Client: Which surface of the target does this nanobody cover?

Consultant: The target is an archaeal molybdopterin converting factor. The nanobody covers a hydrophobic patch on its strands, the charged residues bordering it, and nearby loops, including the C-terminal tail. All structures and binding outcomes here are computed predictions, not experimental findings.

Client: Here is the target sequence: MVRVKFFATLRSIAGKREVEIKGVKTVGELLEKLYAEFGEEFKNEIEERRMILVNGKNIDHLNGLDTELSDGDIVSIFPPAGGG

And the starting binder, numbered sequentially rather than by an antibody scheme: QLQLVESGGGLVQAGGSMRLSCAASGTDLYLLMGWHRQAPGKQRELVARILDDGTDYDDSVKGRFTISRDNTKNTVYLQMNSLKVEDTAVYYCAAYVFDSRGEVGDEEYWGQGTQVTVSS

A model of the two together, with the target as the first chain:
Amino acid sequence: MVRVKFFATLRSIAGKREVEIKGVKTVGELLEKLYAEFGEEFKNEIEERRMILVNGKNIDHLNGLDTELSDGDIVSIFPPAGGG
Amino acid sequence: QLQLVESGGGLVQAGGSMRLSCAASGTDLYLLMGWHRQAPGKQRELVARILDDGTDYDDSVKGRFTISRDNTKNTVYLQMNSLKVEDTAVYYCAAYVFDSRGEVGDEEYWGQGTQVTVSS
Repeated sequence: MVRVKFFATLRSIAGKREVEIKGVKTVGELLEKLYAEFGEEFKNEIEERRMILVNGKNIDHLNGLDTELSDGDIVSIFPPAGGG
Repeated sequence: QLQLVESGGGLVQAGGSMRLSCAASGTDLYLLMGWHRQAPGKQRELVARILDDGTDYDDSVKGRFTISRDNTKNTVYLQMNSLKVEDTAVYYCAAYVFDSRGEVGDEEYWGQGTQVTVSS
């Protein structure tokens, strides 16, 4: 299971600062579960542009959405600059 | 203790340029830094963000503003070109601090802000 931390406007959209997600192998799978849990506003905010860190490392410097996740990983998600 | 100090603001004519600086001090920890602005009567908004070589910009400033970092001085810059009257705002430097395990702390730290006024 992984800890997911939300920052900035995502805290308001999700209604919480952090959630635990089970049964995901990659960042891409994690995002699909988050979209299902938090709905279209959450998805629309970050689907095209966002910053995602796994244990402090930007996934753009890893394998992007294919980045593998392990139990105990911390995923931090930031919305894009601006908004709407 | 982390301190953020902005400088470089002032009065500029529309079409002109200005560079803001933000010096971070009081920590050796890694930082996620950005610039926000608050125009009169508006909410504060994130204008630009930088982490390592990755940047992100609000659509209204893309192509006109450039965020950059001087790793040797722990300083972040905002180069603002082709300034418009609607860019008039107080500009704030902000940062999140990473802990030694790479977790981003919950608290965002703020500078005191610097006024940018664009006159026509």

Is the binder's Asp56Glu mutant predicted to bind more strongly?

Consultant: No, it is predicted to bind far more weakly. Asp56 in CDR2 forms a salt bridge with target Arg49 and a hydrogen bond to the target's Ala81 backbone. Glutamate keeps the charge but yields no reliable binding pose, suggesting that its extra length fits poorly.

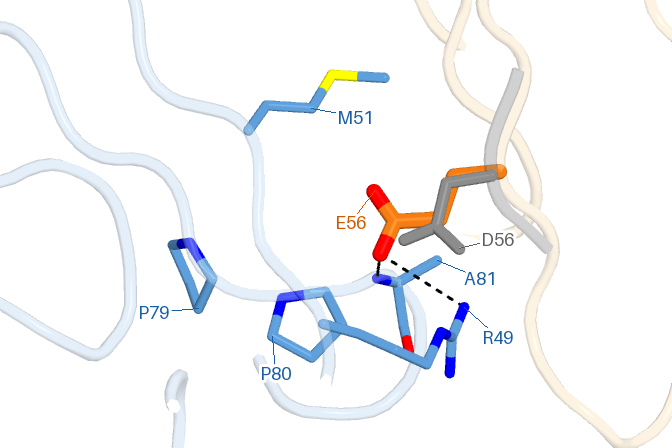
Asp56Glu, with the old side chain gray, the new one orange, and target Arg49, Met51 and Pro79 to Ala81 blue. Here and below, any dashes link polar atoms that lie close in one sampled model; the text goes by what most predictions agree on, which may be fewer bonds.

Client: Suppose Asp56Ser were introduced. What would happen?

Consultant: Predicted binding would weaken greatly. Serine keeps the bond to target Ala81 and touches Pro80, but the salt bridge goes, as do backbone hydrogen bonds from binder Leu46 and Tyr57. The site seems to need both aspartate's charge and its length.

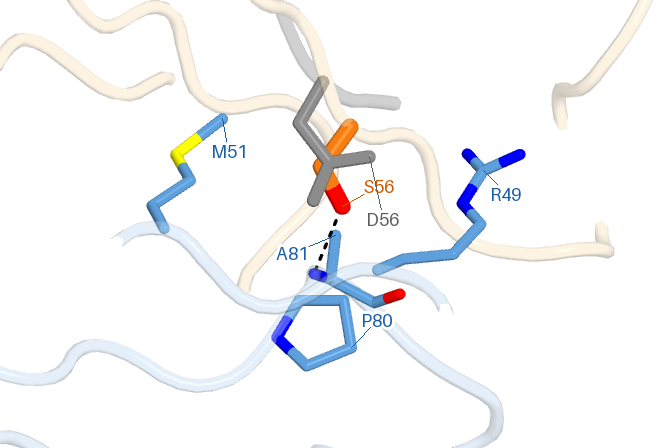
Asp56Ser beside target Arg49, Met51, Pro80 and Ala81.

Client: How does Asp53Gly look for binding?

Consultant: Poor; modelled binding deteriorates. This CDR2 residue loses its hydrogen bond to target His61. The backbone of binder Asp52 picks up that partner, apparently without compensating, and glycine may also loosen the loop.

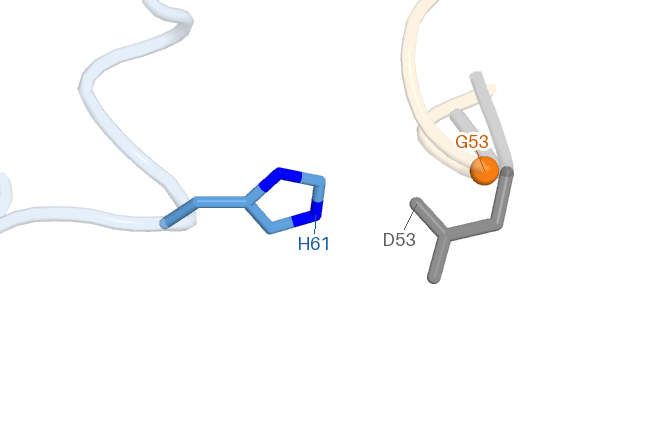
Asp53Gly beside target His61.

Client: Does binding survive the binder's Arg49Met intact?

Consultant: No, it is expected to weaken sharply. Binder Arg49, in CDR2, lies against target Met51 and hydrogen-bonds to the Pro79 backbone. Methionine cannot donate that bond, which may be why the mutant has no convincing placement.

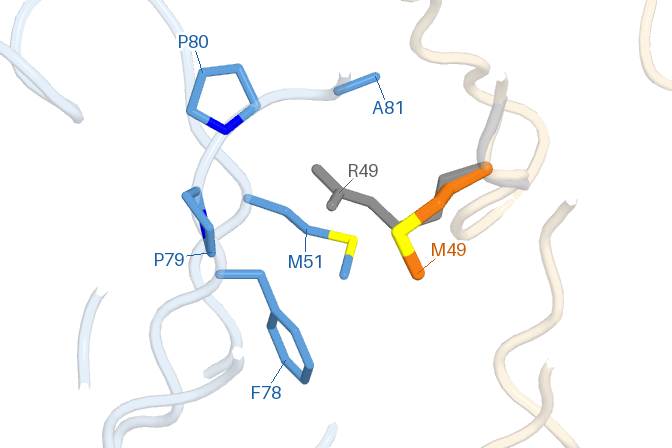
Arg49Met laid onto the earlier design's pose, near target Met51 and Phe78 to Ala81.

Client: Would Val104Phe be worth keeping?

Consultant: No, predicted binding declines steeply. Val104 in CDR3 rests on target Phe7 and Phe78 and makes a backbone hydrogen bond to Lys5. Phenylalanine keeps these and reaches target Leu53 and Ser76, but binder Phe98 leaves Leu53 and binder Gly102 loses its bond to target Gly56. The ring probably crowds its own loop.

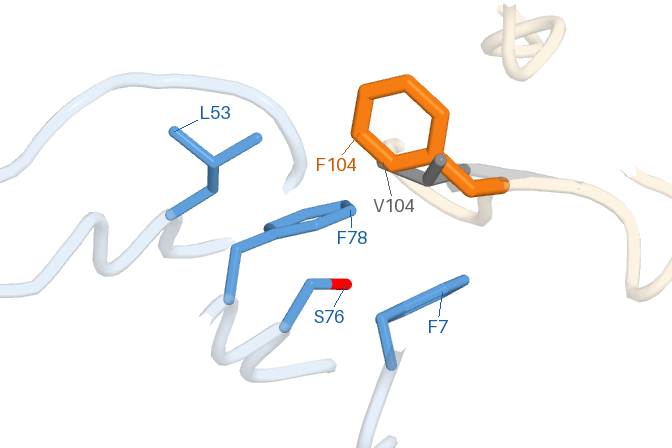
Val104Phe among target Phe7, Leu53, Ser76 and Phe78.

Client: Which way does Val104Pro shift affinity?

Consultant: Downward; predicted affinity drops. Proline touches the same target residues as phenylalanine, but neighboring binder Glu103 loses its salt bridges to target Arg3 and Lys5. A constrained backbone may misalign that neighbor.

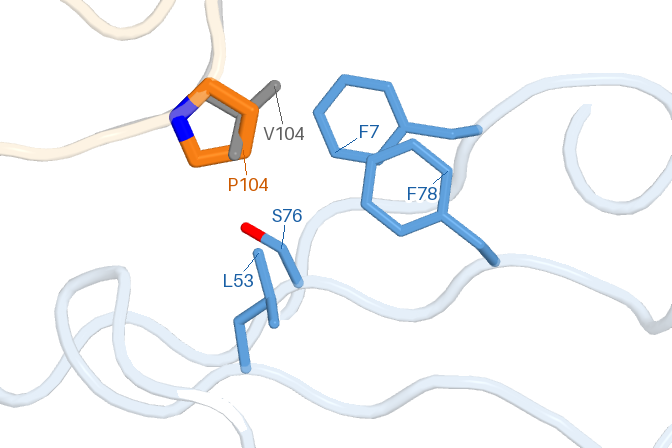
Val104Pro among target Phe7, Leu53, Ser76 and Phe78.

Client: Is Leu32Phe predicted to bind more strongly?

Consultant: No, it is predicted to bind more weakly. Either residue at this CDR1 position contacts target Met51 and Phe78. With the ring, however, binder Arg49 comes off Met51 and binder Asp106 loses its salt bridge to target Arg11, perhaps because the bulk shifts the fit.

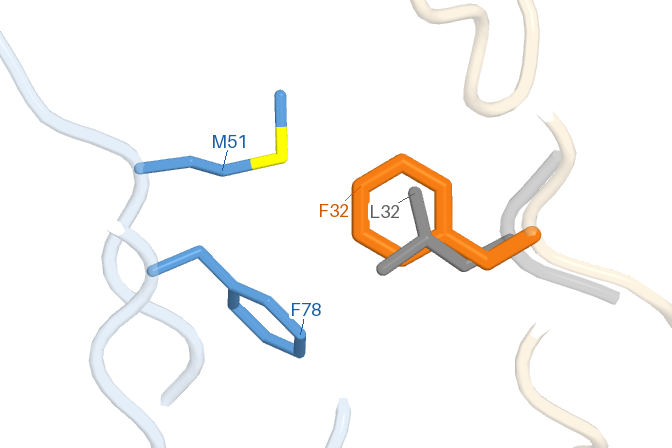
Leu32Phe beside target Met51 and Phe78.

Client: Suppose Gly102Thr were introduced. What then?

Consultant: Binding would be expected to weaken severely. Gly102 in CDR3 pairs backbone to backbone with target Gly56, and threonine leaves no dependable pose. That close approach may require glycine's small size or unusual backbone angles.

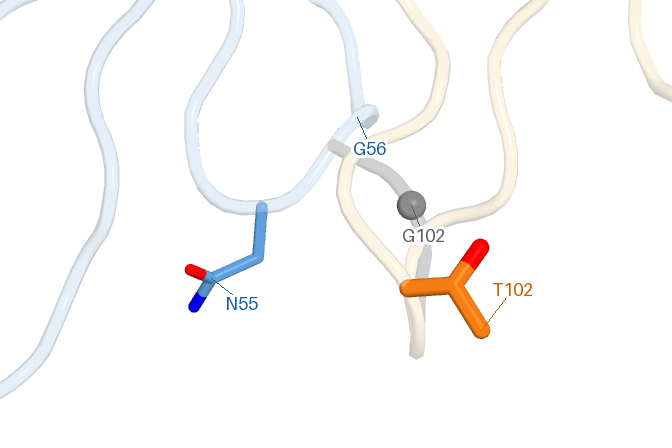
Gly102Thr laid onto the earlier design's pose, near target Asn55 and Gly56.

Client: How does Asp58Tyr look?

Consultant: Unremarkable, with predicted binding about unchanged. Both residues at this CDR2 position lean on Gly82 in the target's tail, a contact that seems indifferent to charge. The starting design remains the current lead.

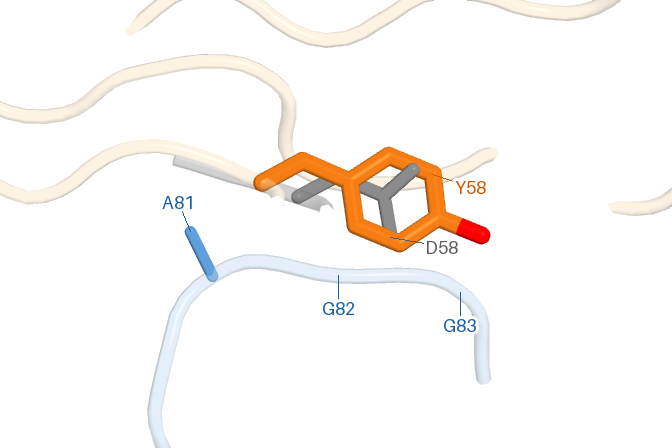
Asp58Tyr beside target Ala81, Gly82 and Gly83.

Client: Does binding survive Phe98Leu intact?

Consultant: Yes, and it is predicted to improve, making this mutant the current lead. Phe98 in CDR3 touches target Leu53 and Gly56, while leucine keeps only Gly56. Binder Val104 gains target Ser76, but binder Leu51 and Asp53 lose target Met51 and His61, respectively. These contacts do not readily explain the gain; a smaller residue may let the loop settle.

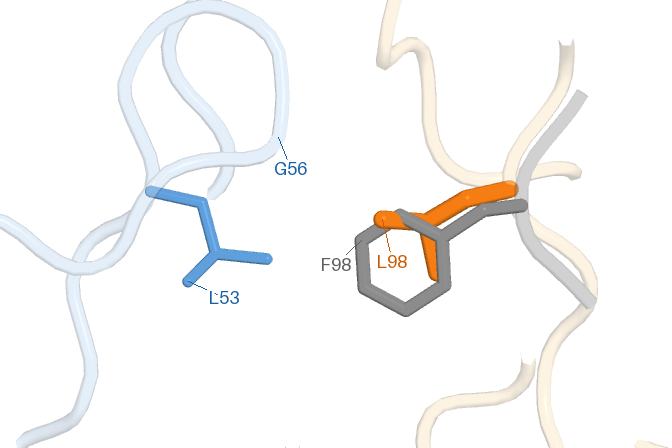
Phe98Leu beside target Leu53 and Gly56.

Client: Would adding Gly54Thr be worthwhile?

Consultant: Yes, computed binding improves, and the substitution joins the current lead. Gly54 in CDR2 only grazes target His61, whereas threonine hydrogen-bonds to it, plausibly replacing the bond Asp53 no longer makes. Binder Asp56 also settles against target Ala81, though Val104 lets go of target Ser76.

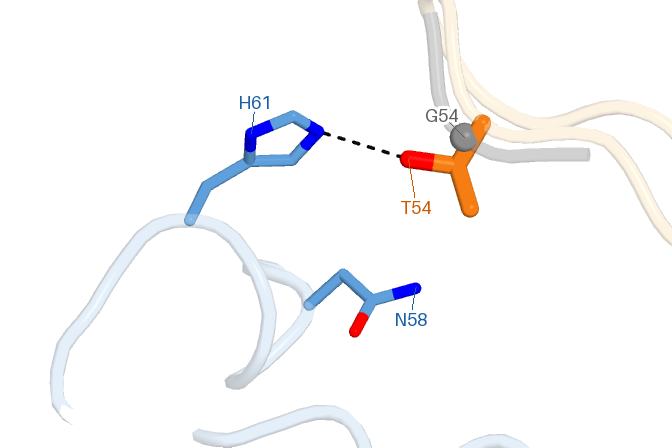
Gly54Thr beside target Asn58 and His61.

Client: Predict how the binder's Arg49Tyr shifts affinity.

Consultant: Downward; a large drop is expected. Tyrosine contacts target Met51, Pro80 and Ala81 but loses the bond to the Pro79 backbone. Hydrogen bonds from binder Thr54 and Tyr57 also disappear. Extra packing seems no replacement for arginine's polar tip.

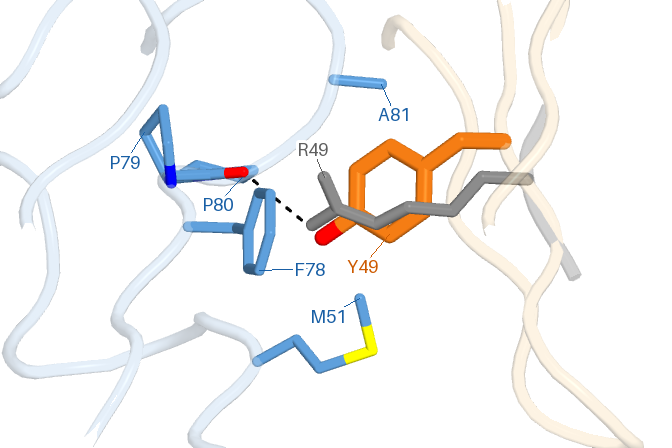
Arg49Tyr beside target Met51 and Phe78 to Ala81.

Client: Is the reversal, Leu98Phe, predicted to bind more strongly?

Consultant: No, its predicted binding is weaker than the current lead's. The ring regains target Leu53, but binder Thr54 and Gly102 lose their hydrogen bonds to target His61 and Gly56, respectively. That probably outweighs the added packing.

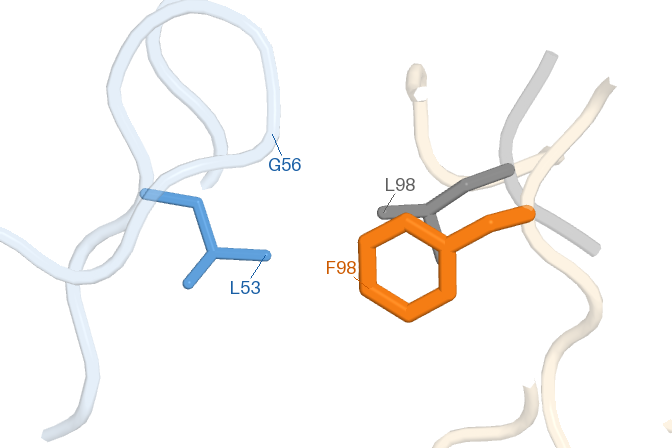
Leu98Phe beside target Leu53 and Gly56.

Client: What would happen with Tyr30Arg?

Consultant: Predicted binding would improve, so the current lead takes this substitution too. Tyr30 in CDR1 has no lasting target contact, while arginine hydrogen-bonds to the backbone of target Gly56, which likely suits a long, flexible donor. Binder Val104 regains target Ser76, and binder Asp56 stops packing against target Ala81.

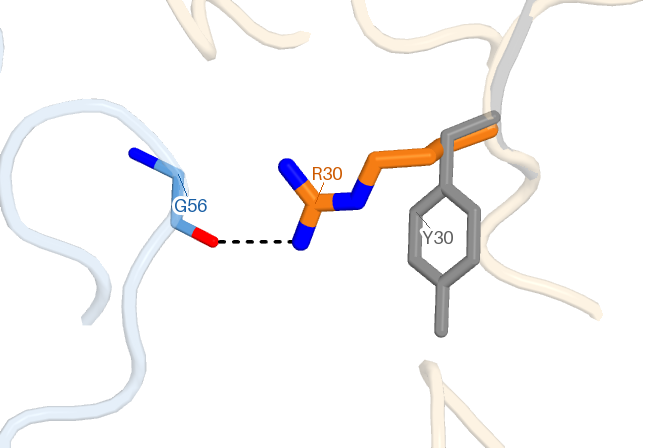
Tyr30Arg beside target Gly56.

Client: How does Leu32Ile look?

Consultant: Unremarkable, with modelled binding about the same, so Leu32 stays. Isoleucine covers target Met51 and Phe78 just as leucine does. Other contacts shuffle, including a new bond from binder Tyr96 to the target's Ala8 backbone, without evident net benefit.

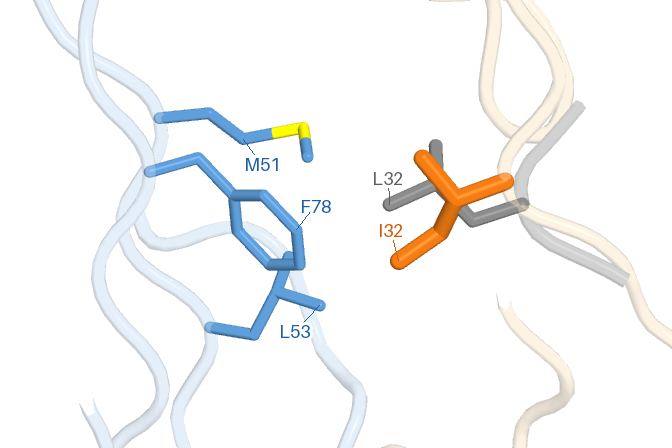
Leu32Ile beside target Met51, Leu53 and Phe78.

Client: With binder Arg30 present, does binding survive Leu98Phe intact?

Consultant: No, it is again predicted to weaken. Leucine now only brushes target Gly56, while phenylalanine contacts both Gly56 and Leu53. Yet binder Thr54 again loses target His61, suggesting that the ring disturbs the fit elsewhere.

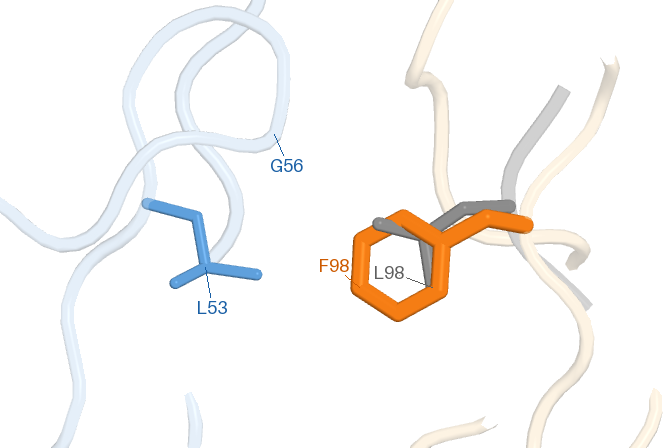
Leu98Phe near target Leu53 and Gly56.

Client: Would Glu103Tyr be worth keeping?

Consultant: No, computed binding declines. Tyrosine at this CDR3 position still lies against target Lys5 and Ile74, but trades the salt bridges with Arg3 and Lys5 for a hydrogen bond to Lys5. This basic patch apparently prefers a negative charge.

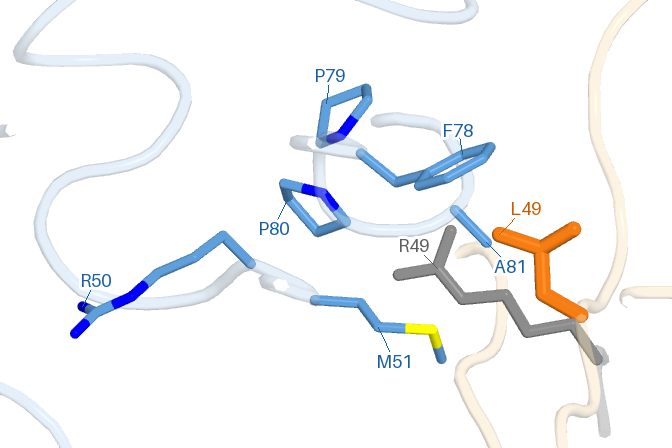
Arg49Leu beside target Arg50, Met51 and Phe78 to Ala81.

Client: That CDR3 substitution aside, which way does the binder's Arg49Leu, the mutant just before it in the series, shift affinity?

Consultant: Downward; predicted affinity falls far below the current lead's, with no credible pose. Leucine might suit target Met51 but cannot bond to the Pro79 backbone, the likely shortcoming of methionine and tyrosine too. Neither Arg49Leu nor Glu103Tyr is carried forward.

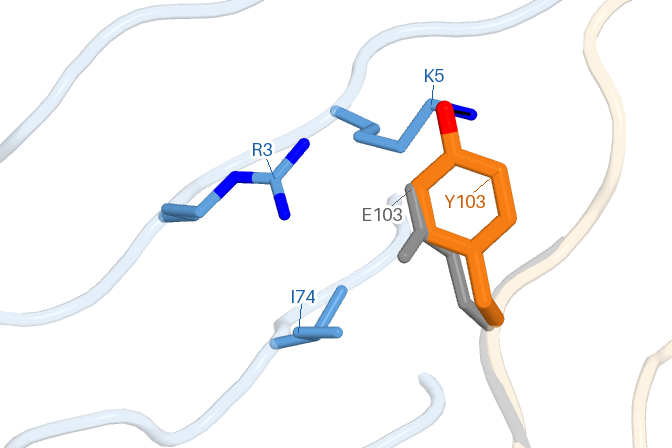
Glu103Tyr beside target Arg3, Lys5 and Ile74.

Client: Which design is best overall?

Consultant: The one carrying Tyr30Arg, Gly54Thr and Phe98Leu, which is predicted to bind far better than the start, with a confidently modelled interface: QLQLVESGGGLVQAGGSMRLSCAASGTDLRLLMGWHRQAPGKQRELVARILDDTTDYDDSVKGRFTISRDNTKNTVYLQMNSLKVEDTAVYYCAAYVLDSRGEVGDEEYWGQGTQVTVSS

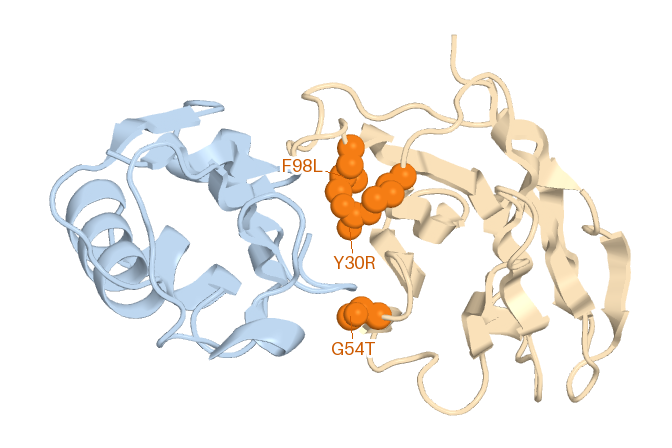
The final complex, with the target pale blue, the binder pale orange, and side chains differing from the start as orange spheres.

Client: What does this target want from a binder?

Consultant: The predictions favor precise polar anchors: binder Arg49 for the target's Pro79 backbone, binder Asp56 for target Arg49 and Ala81, and binder Glu103 for target Arg3 and Lys5. Binder Gly102 and Arg30 hold the backbone of target Gly56, while binder Thr54 engages target His61.

Over the hydrophobic patch, they favor modest aliphatic residues on the binder: leucine or isoleucine at 32, leucine at 98 and valine at 104. They disfavor aromatic rings at those positions, proline at 104, glycine at 53, and replacing the anchors, even with something as similar as glutamate for Asp56. Added packing seems a poor trade when it costs hydrogen bonds or salt bridges.